A tyrosine on a helix of the target, Protein THEM6, lay at the centre of this binding site, with hydrophobic residues and arginines on either side. The binder was a 64-residue helical miniprotein.

Target sequence: MDVSYFFRGLYVYARGHLRSPTSNILQEQTLGGRVLATDVDFFGHMNNGRYLRQCDLGRIDVNTRNGILKTAQALGANLVVGASTIRYRRSLKFLEPYKLRTRFIAWDDKAFYLEQRFLSARDGFVCAVMLCQQNVSRSTPDKIMQHLCKRKVESPDFPEELQHWIKYNTANSKKLKAEQEMEEKLD

Starting binder sequence: DDSEEKLAELLEEMAEAALDDDPESFLDAGDEYMDNAGDNEEPVQIAVILAFMFLMKMKSKKKQ

Modelled complex:
Amino acid sequence: MDVSYFFRGLYVYARGHLRSPTSNILQEQTLGGRVLATDVDFFGHMNNGRYLRQCDLGRIDVNTRNGILKTAQALGANLVVGASTIRYRRSLKFLEPYKLRTRFIAWDDKAFYLEQRFLSARDGFVCAVMLCQQNVSRSTPDKIMQHLCKRKVESPDFPEELQHWIKYNTANSKKLKAEQEMEEKLD
Amino acid sequence: DDSEEKLAELLEEMAEAALDDDPESFLDAGDEYMDNAGDNEEPVQIAVILAFMFLMKMKSKKKQ
């Protein structure tokens, strides 16, 4: 286990509880970062897997700041990553400062969908983009939003790229379910 | 060196902000502290301790 990563997660958690809650769940949150020696691969660029670790921190940040984490806990629910996809557009180099911006896009009956962007602090280029399906277990996004906002809240419209990714996920789940049912019938 | 001096200054700012019950100032200094801590585990652990002590202090005041 990376001890620094674990404690950085605890700091972000405490940070979210120390800040005033945002009134806008859709408000983008920003975490600063820098590509460290423990983040680089052999070529001196941020390892592809390390982006996902930083994205974990970004989700802790938004979920604590907007009240969703506290509300989920009050309802006995958990927030669990069900799927993610990341596109790498330009490598982040050793010691390159970056910003990780995290925002909620939309939600359906099962999950909140988030977008997370890595921007180079040197020139503002969007180096990587992640979409995350944050599943709600033992409750639903609508119940969380109703409890948090004290009224029924409709999800924003789903942007086109998110619709395409969800269609992929759905088609893949259907294929895997059909394969499992076929295997069970063949004994 | 200059790194250690910077961390010490930021830590002092965090402590002063906590005593003043000022979460925004605490986190402004804390975020910079975490940036300057880099891969060093001990400075990161110290910041976590201070943040949770401040959080517990604030929870204590709310219950009174």

The binder's second and third helices met around that tyrosine, Y11. Helix 3 covered the target's hydrophobic face from V3 and F7 to L18, helix 2 reached its R8, R15 and R19, and the loop between them touched target residues L36 to T38. All the structures here, like every gain, loss and unchanged result, were computed rather than measured.

## Variant 1: A47→T

The binder's A47, in helix 3, rested against the target's Y11. With threonine there, computed binding went down, and the starting sequence remained the working design. T47 still touched Y11, and binder E24 gained a salt bridge to target R19, but binder M34 lost its backbone hydrogen bond to R8 and binder D39 lost contact with L36. The branched side chain may have nudged the helices out of position.

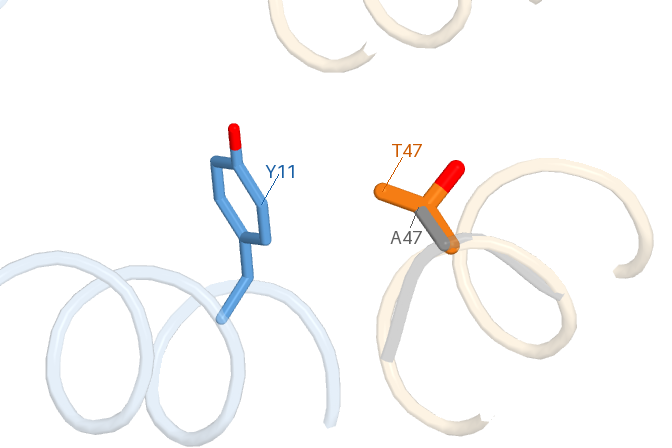
A47→T beside target Y11, with the old side chain in gray, the new one in orange and the target's residue in blue. Each close-up shows one of several predicted models, with close polar atoms joined by dashes; only those that persist from model to model count as bonds in the text.

## Variant 2: V48→A

One position along, the binder's V48 sat among the target's F7, L10 and Y11. Shortening it to alanine left computed binding about the same, and valine was retained. A48 reached the same residues. Binder I49 and L55 picked up contacts while E41 and F52 lost some, so small adjustments probably offset the missing bulk.

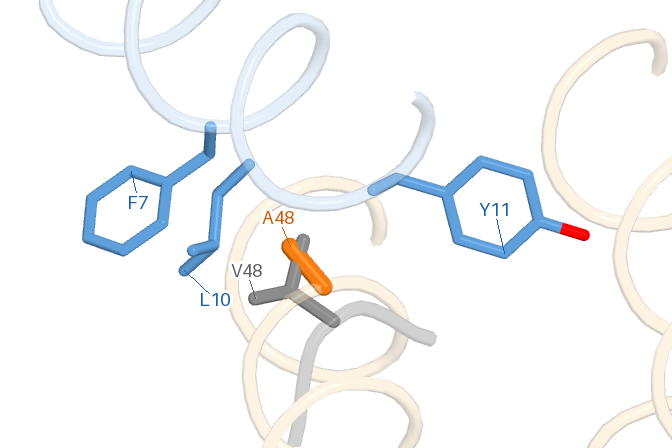
V48→A among target F7, L10 and Y11.

## Variant 3: L19→R + L55→Y

The binder's L19, in helix 1, had no lasting contact with the target, while L55, in helix 3, lay against target H17 and L18. This variant was expected to be a far weaker binder and was dropped. It could not be placed reliably on the target, so contacts offered no explanation, and neither change could be singled out.

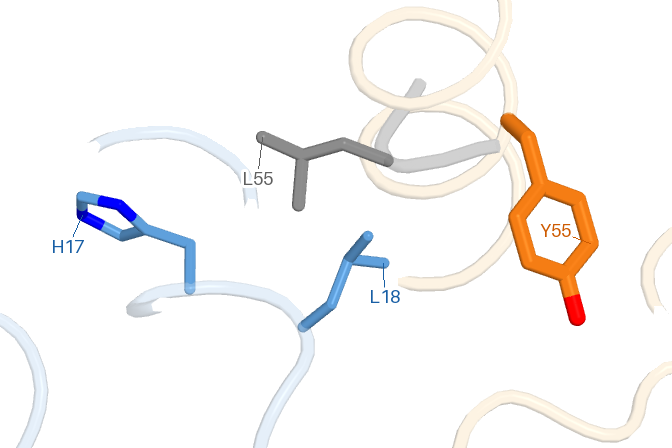
L55→Y near target H17 and L18, with the variant laid onto the earlier design's pose.

## Variant 4: V44→Q + K61→L

Both changes fell in binder helix 3, where V44 touched the target's F7 and R8, and K61 had no regular partner on the target. Computed binding went up, and the pair entered the working design. Q44 stayed against F7 and now met target S4, forming a hydrogen bond with it, while L61 made no consistent contact. An amide long enough to reach the serine was a plausible source of the gain, although neither change was tried alone.

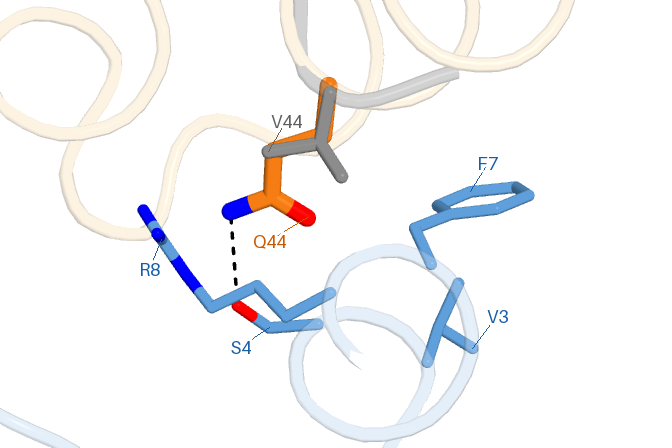
V44→Q with target V3, S4, F7 and R8.

## Variant 5: P23→I + A47→I

P23, in binder helix 2, leaned on the target's L18, and binder A47 by now only grazed Y11. Isoleucine at both positions sent computed binding sharply down, and neither was kept. I23 touched L18 and I47 touched Y11, but other links gave way: binder D31's packing against R15, binder D35's salt bridge to R34 and binder D39's hydrogen bond to the A37 backbone. Crowding at position 47 would fit the earlier threonine result, though removing the proline could also have mattered.

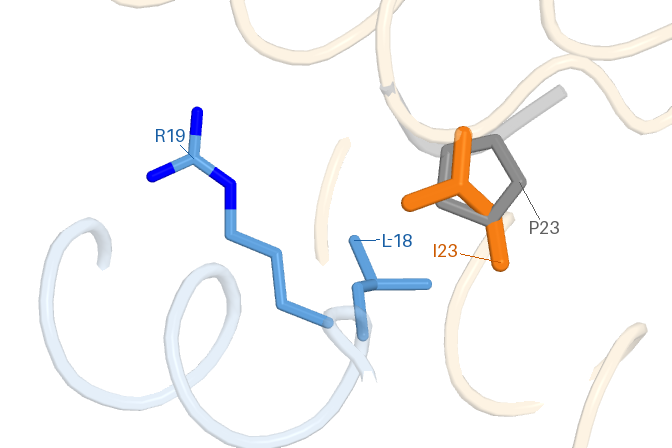
P23→I next to target L18 and R19.

## Variant 6: L55→Y

Here the binder's L55, which lay against target H17 and L18, became tyrosine with no accompanying change. Computed binding went down, so leucine stayed. Y55 touched the same residues, leaving the cause unclear; a broad, rigid ring may have fitted them less well. The loss was smaller than in variant 3, suggesting that L19→R had added harm there, although the working design had changed in between.

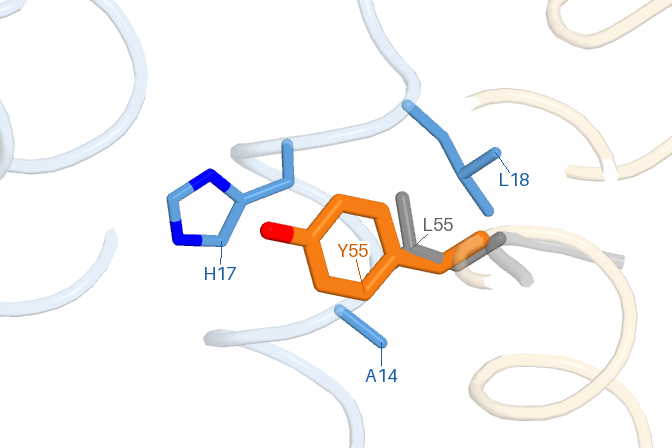
L55→Y with target A14, H17 and L18.

## Variant 7: Q45→H

The binder's Q45, in helix 3, lay against the ring of the target's F7. The histidine variant was expected to be a stronger binder and became the working design. H45 had the same partner and no new one. A flat aromatic side chain probably matched the phenylalanine better than a flexible amide did.

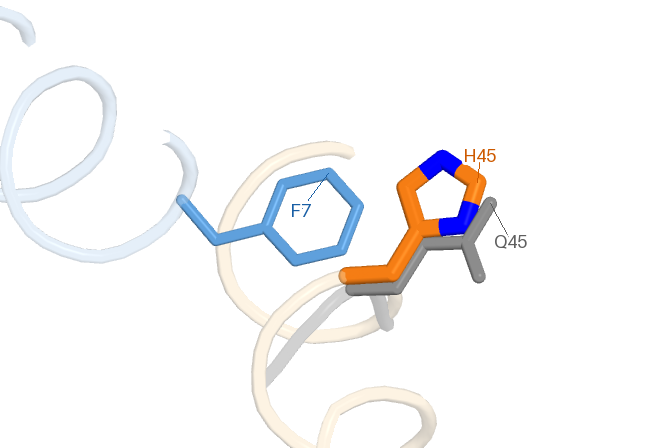
Q45→H beside target F7.

## Variant 8: N36→I + V48→A

N36, in binder helix 2, made no sustained contact with the target, whereas binder V48 touched F7, L10 and Y11. Computed binding went down steeply, and the working design stood. No dependable bound arrangement emerged. Because V48→A alone had been neutral, suspicion fell on N36→I or the combination, though alanine might also have been less tolerable now that Q44 and H45 were nearby.

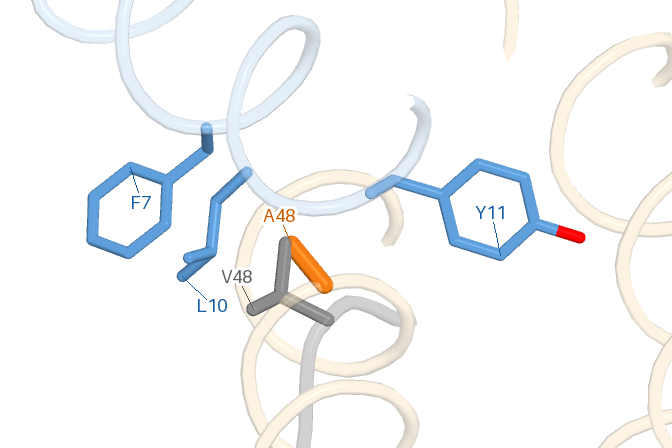
V48→A shown with target F7, L10 and Y11.

## Variant 9: M34→I + V48→I

The binder's M34, in helix 2, lay along target R8 and Y11 and had a backbone hydrogen bond with R8. Binder V48 met Y11 from helix 3, along with F7 and L10. The double isoleucine variant was expected to be a much weaker binder and was set aside. Its position on the target was too uncertain to read contacts from. Replacing a pliable methionine with a branched residue while enlarging V48 may have spoiled the fit around Y11, but the share of each change was unknown.

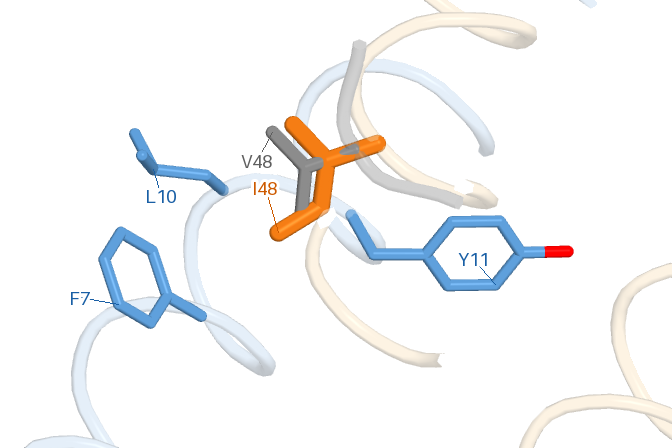
V48→I shown with target F7, L10 and Y11.

## Variant 10: D35→E

D35, in binder helix 2, formed a salt bridge with R34 on a strand of the target. Lengthening it to glutamate made computed binding go down, so aspartate was retained. E35 lost the bridge and merely brushed target G33, and binder D39 lost its hydrogen bond to the A37 backbone. Since the charge was unchanged, this pairing seemed to depend on side-chain length as well.

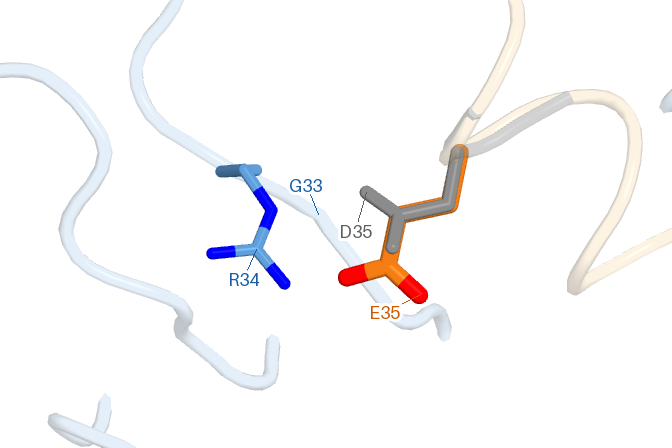
D35→E near target G33 and R34.

## Variant 11: G30→F

The binder's G30, in helix 2, made only glancing contact with the target's Y11. With phenylalanine in its place, computed binding went far down, and the change was discarded. The variant had no trustworthy placement on the target. Glycine leaves room where helices approach closely, and a large ring probably needed more space than was available beside Y11.

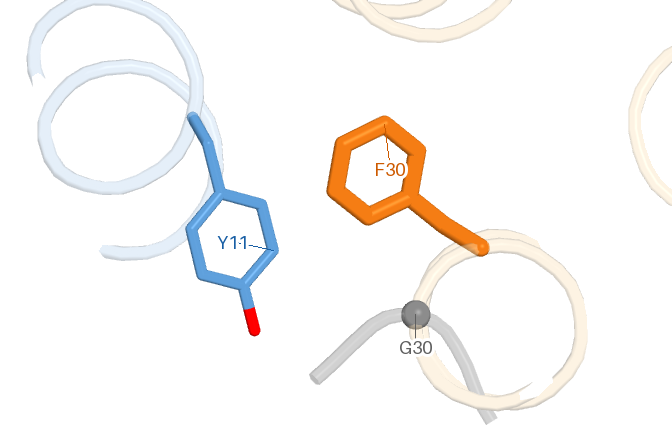
G30→F beside target Y11.

## Variant 12: H45→F

Binder position 45, now histidine, still faced the target's F7. Computed binding went up with phenylalanine, and F45 was carried forward. Its partner remained F7, as it had been for glutamine and histidine. The progression from amide to polar ring to nonpolar ring suggested that this contact rewarded hydrophobic, aromatic surface.

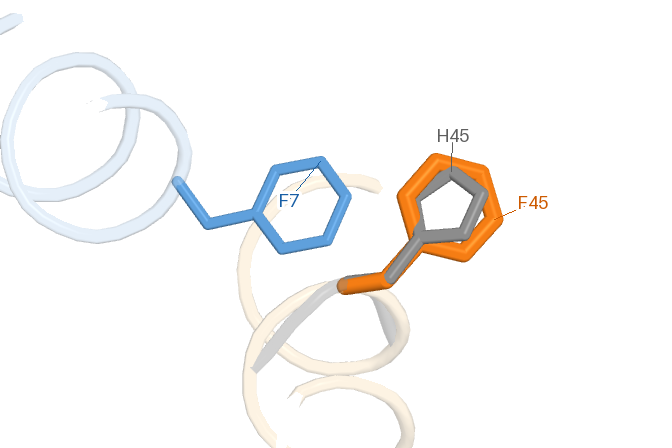
H45→F beside target F7.

## Variant 13: G30→A

This change added just a methyl group to the binder's G30, at the fringe of target Y11. The variant was expected to bind about as well as the working design, which kept its glycine. A30 sat more fully against Y11, and binder E24 and D31 gained salt bridges to target R19, without evident benefit. The position apparently had room for a methyl group, though not for a phenyl ring.

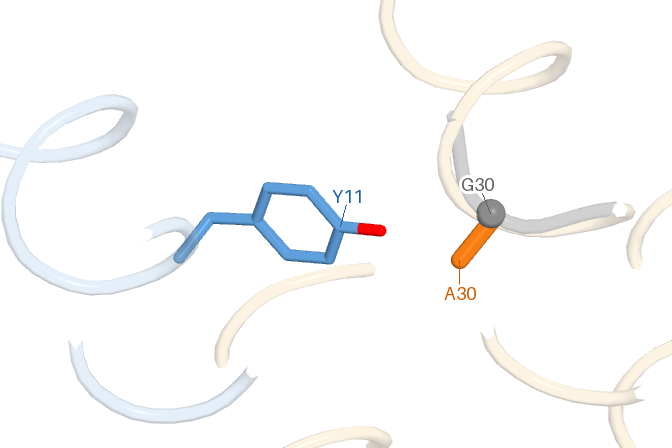
G30→A beside target Y11.

## Variant 14: F52→M + M58→R

In binder helix 3, F52 covered the target's L10, Y13 and A14, while M58 just reached L18. Computed binding held roughly level, and the pair was not adopted. M52 kept L10 and A14 but let go of Y13, and R58 remained at the margin of L18. Methionine probably supplied enough hydrophobic surface to stand in for the ring, although opposing effects of the two changes could not be excluded.

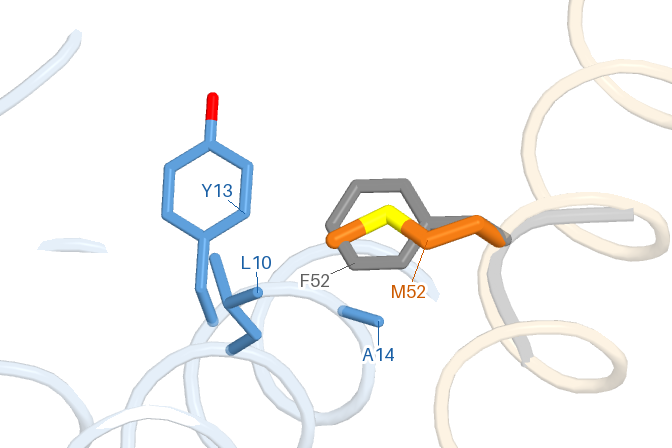
F52→M with target L10, Y13 and A14.

## Variant 15: D31→N

The binder's D31, in helix 2, was hydrogen-bonded to the target's Y11 and lay against R15, with which it formed a salt bridge. Asparagine, similar in shape but uncharged, took computed binding down by a large margin and was rejected. N31 preserved the hydrogen bonds to Y11 but lost R15. Farther away, binder D35 lost its bridge to R34, and binder D39 its hydrogen bonds to the backbone of A37 and T38. The negative charge likely helped seat this whole side of the binder.

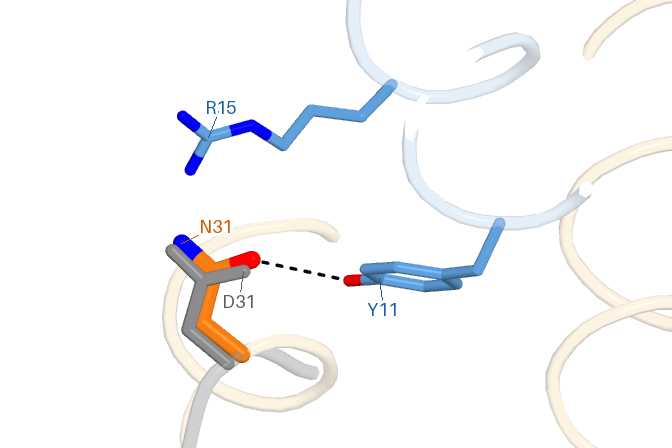
D31→N with target Y11 and R15.

## Variant 16: L55→S

The binder's L55, against target H17 and L18, was exchanged for a small, polar serine. The result was expected to be a weaker binder, and leucine remained. S55 touched L18 but no longer reached H17. With tyrosine also unfavorable, the position seemed to suit a nonpolar side chain of medium size.

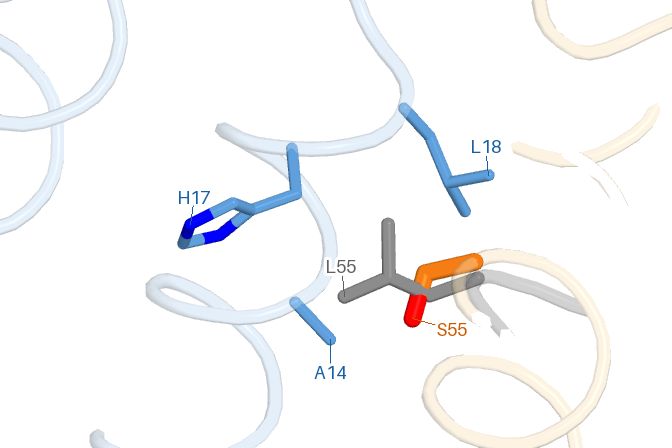
L55→S with target A14, H17 and L18.

## The final design and what the target favored

The best design overall was variant 12, which carried V44→Q + Q45→F + K61→L relative to the start. It was expected to be a far stronger binder than the starting sequence, and its interface was predicted with confidence.

Final binder sequence: DDSEEKLAELLEEMAEAALDDDPESFLDAGDEYMDNAGDNEEPQFIAVILAFMFLMKMKSLKKQ

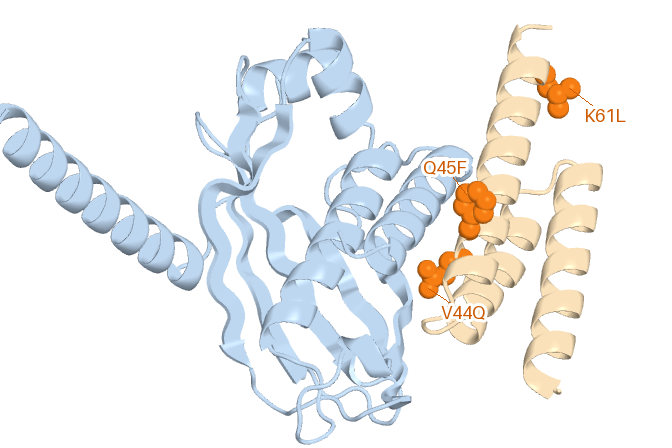
The whole final complex, with the target in pale blue, the binder in pale orange and the side chains that differ from the start as orange spheres.

The predictions favored a hydrophobic stripe along the target helix: an aromatic ring at binder position 45 against F7, compact residues at 47 and 48 near Y11, and leucine at 55 against H17 and L18. Binder M34, A51 and F52 filled the middle, while P23, F26, L27 and F54 gathered around target L18, though none of these was changed alone.

Beside that stripe, they favored precisely placed polar groups: aspartate at binder position 31 for Y11 and R15, aspartate at 35 for R34 and, probably, glutamine at 44 for S4. Binder D39 held the target's L36 to T38 loop, and several losses in computed binding came with a loosening of that hold.

The predictions argued against removing the charge at binder position 31, lengthening the acid at 35, putting a large ring at 30 or a branched residue at 47, and giving 55 a tyrosine or serine. Overall, they favored preserving the close fit around the target's Y11 and improving the match to F7 and S4 near the end of the site.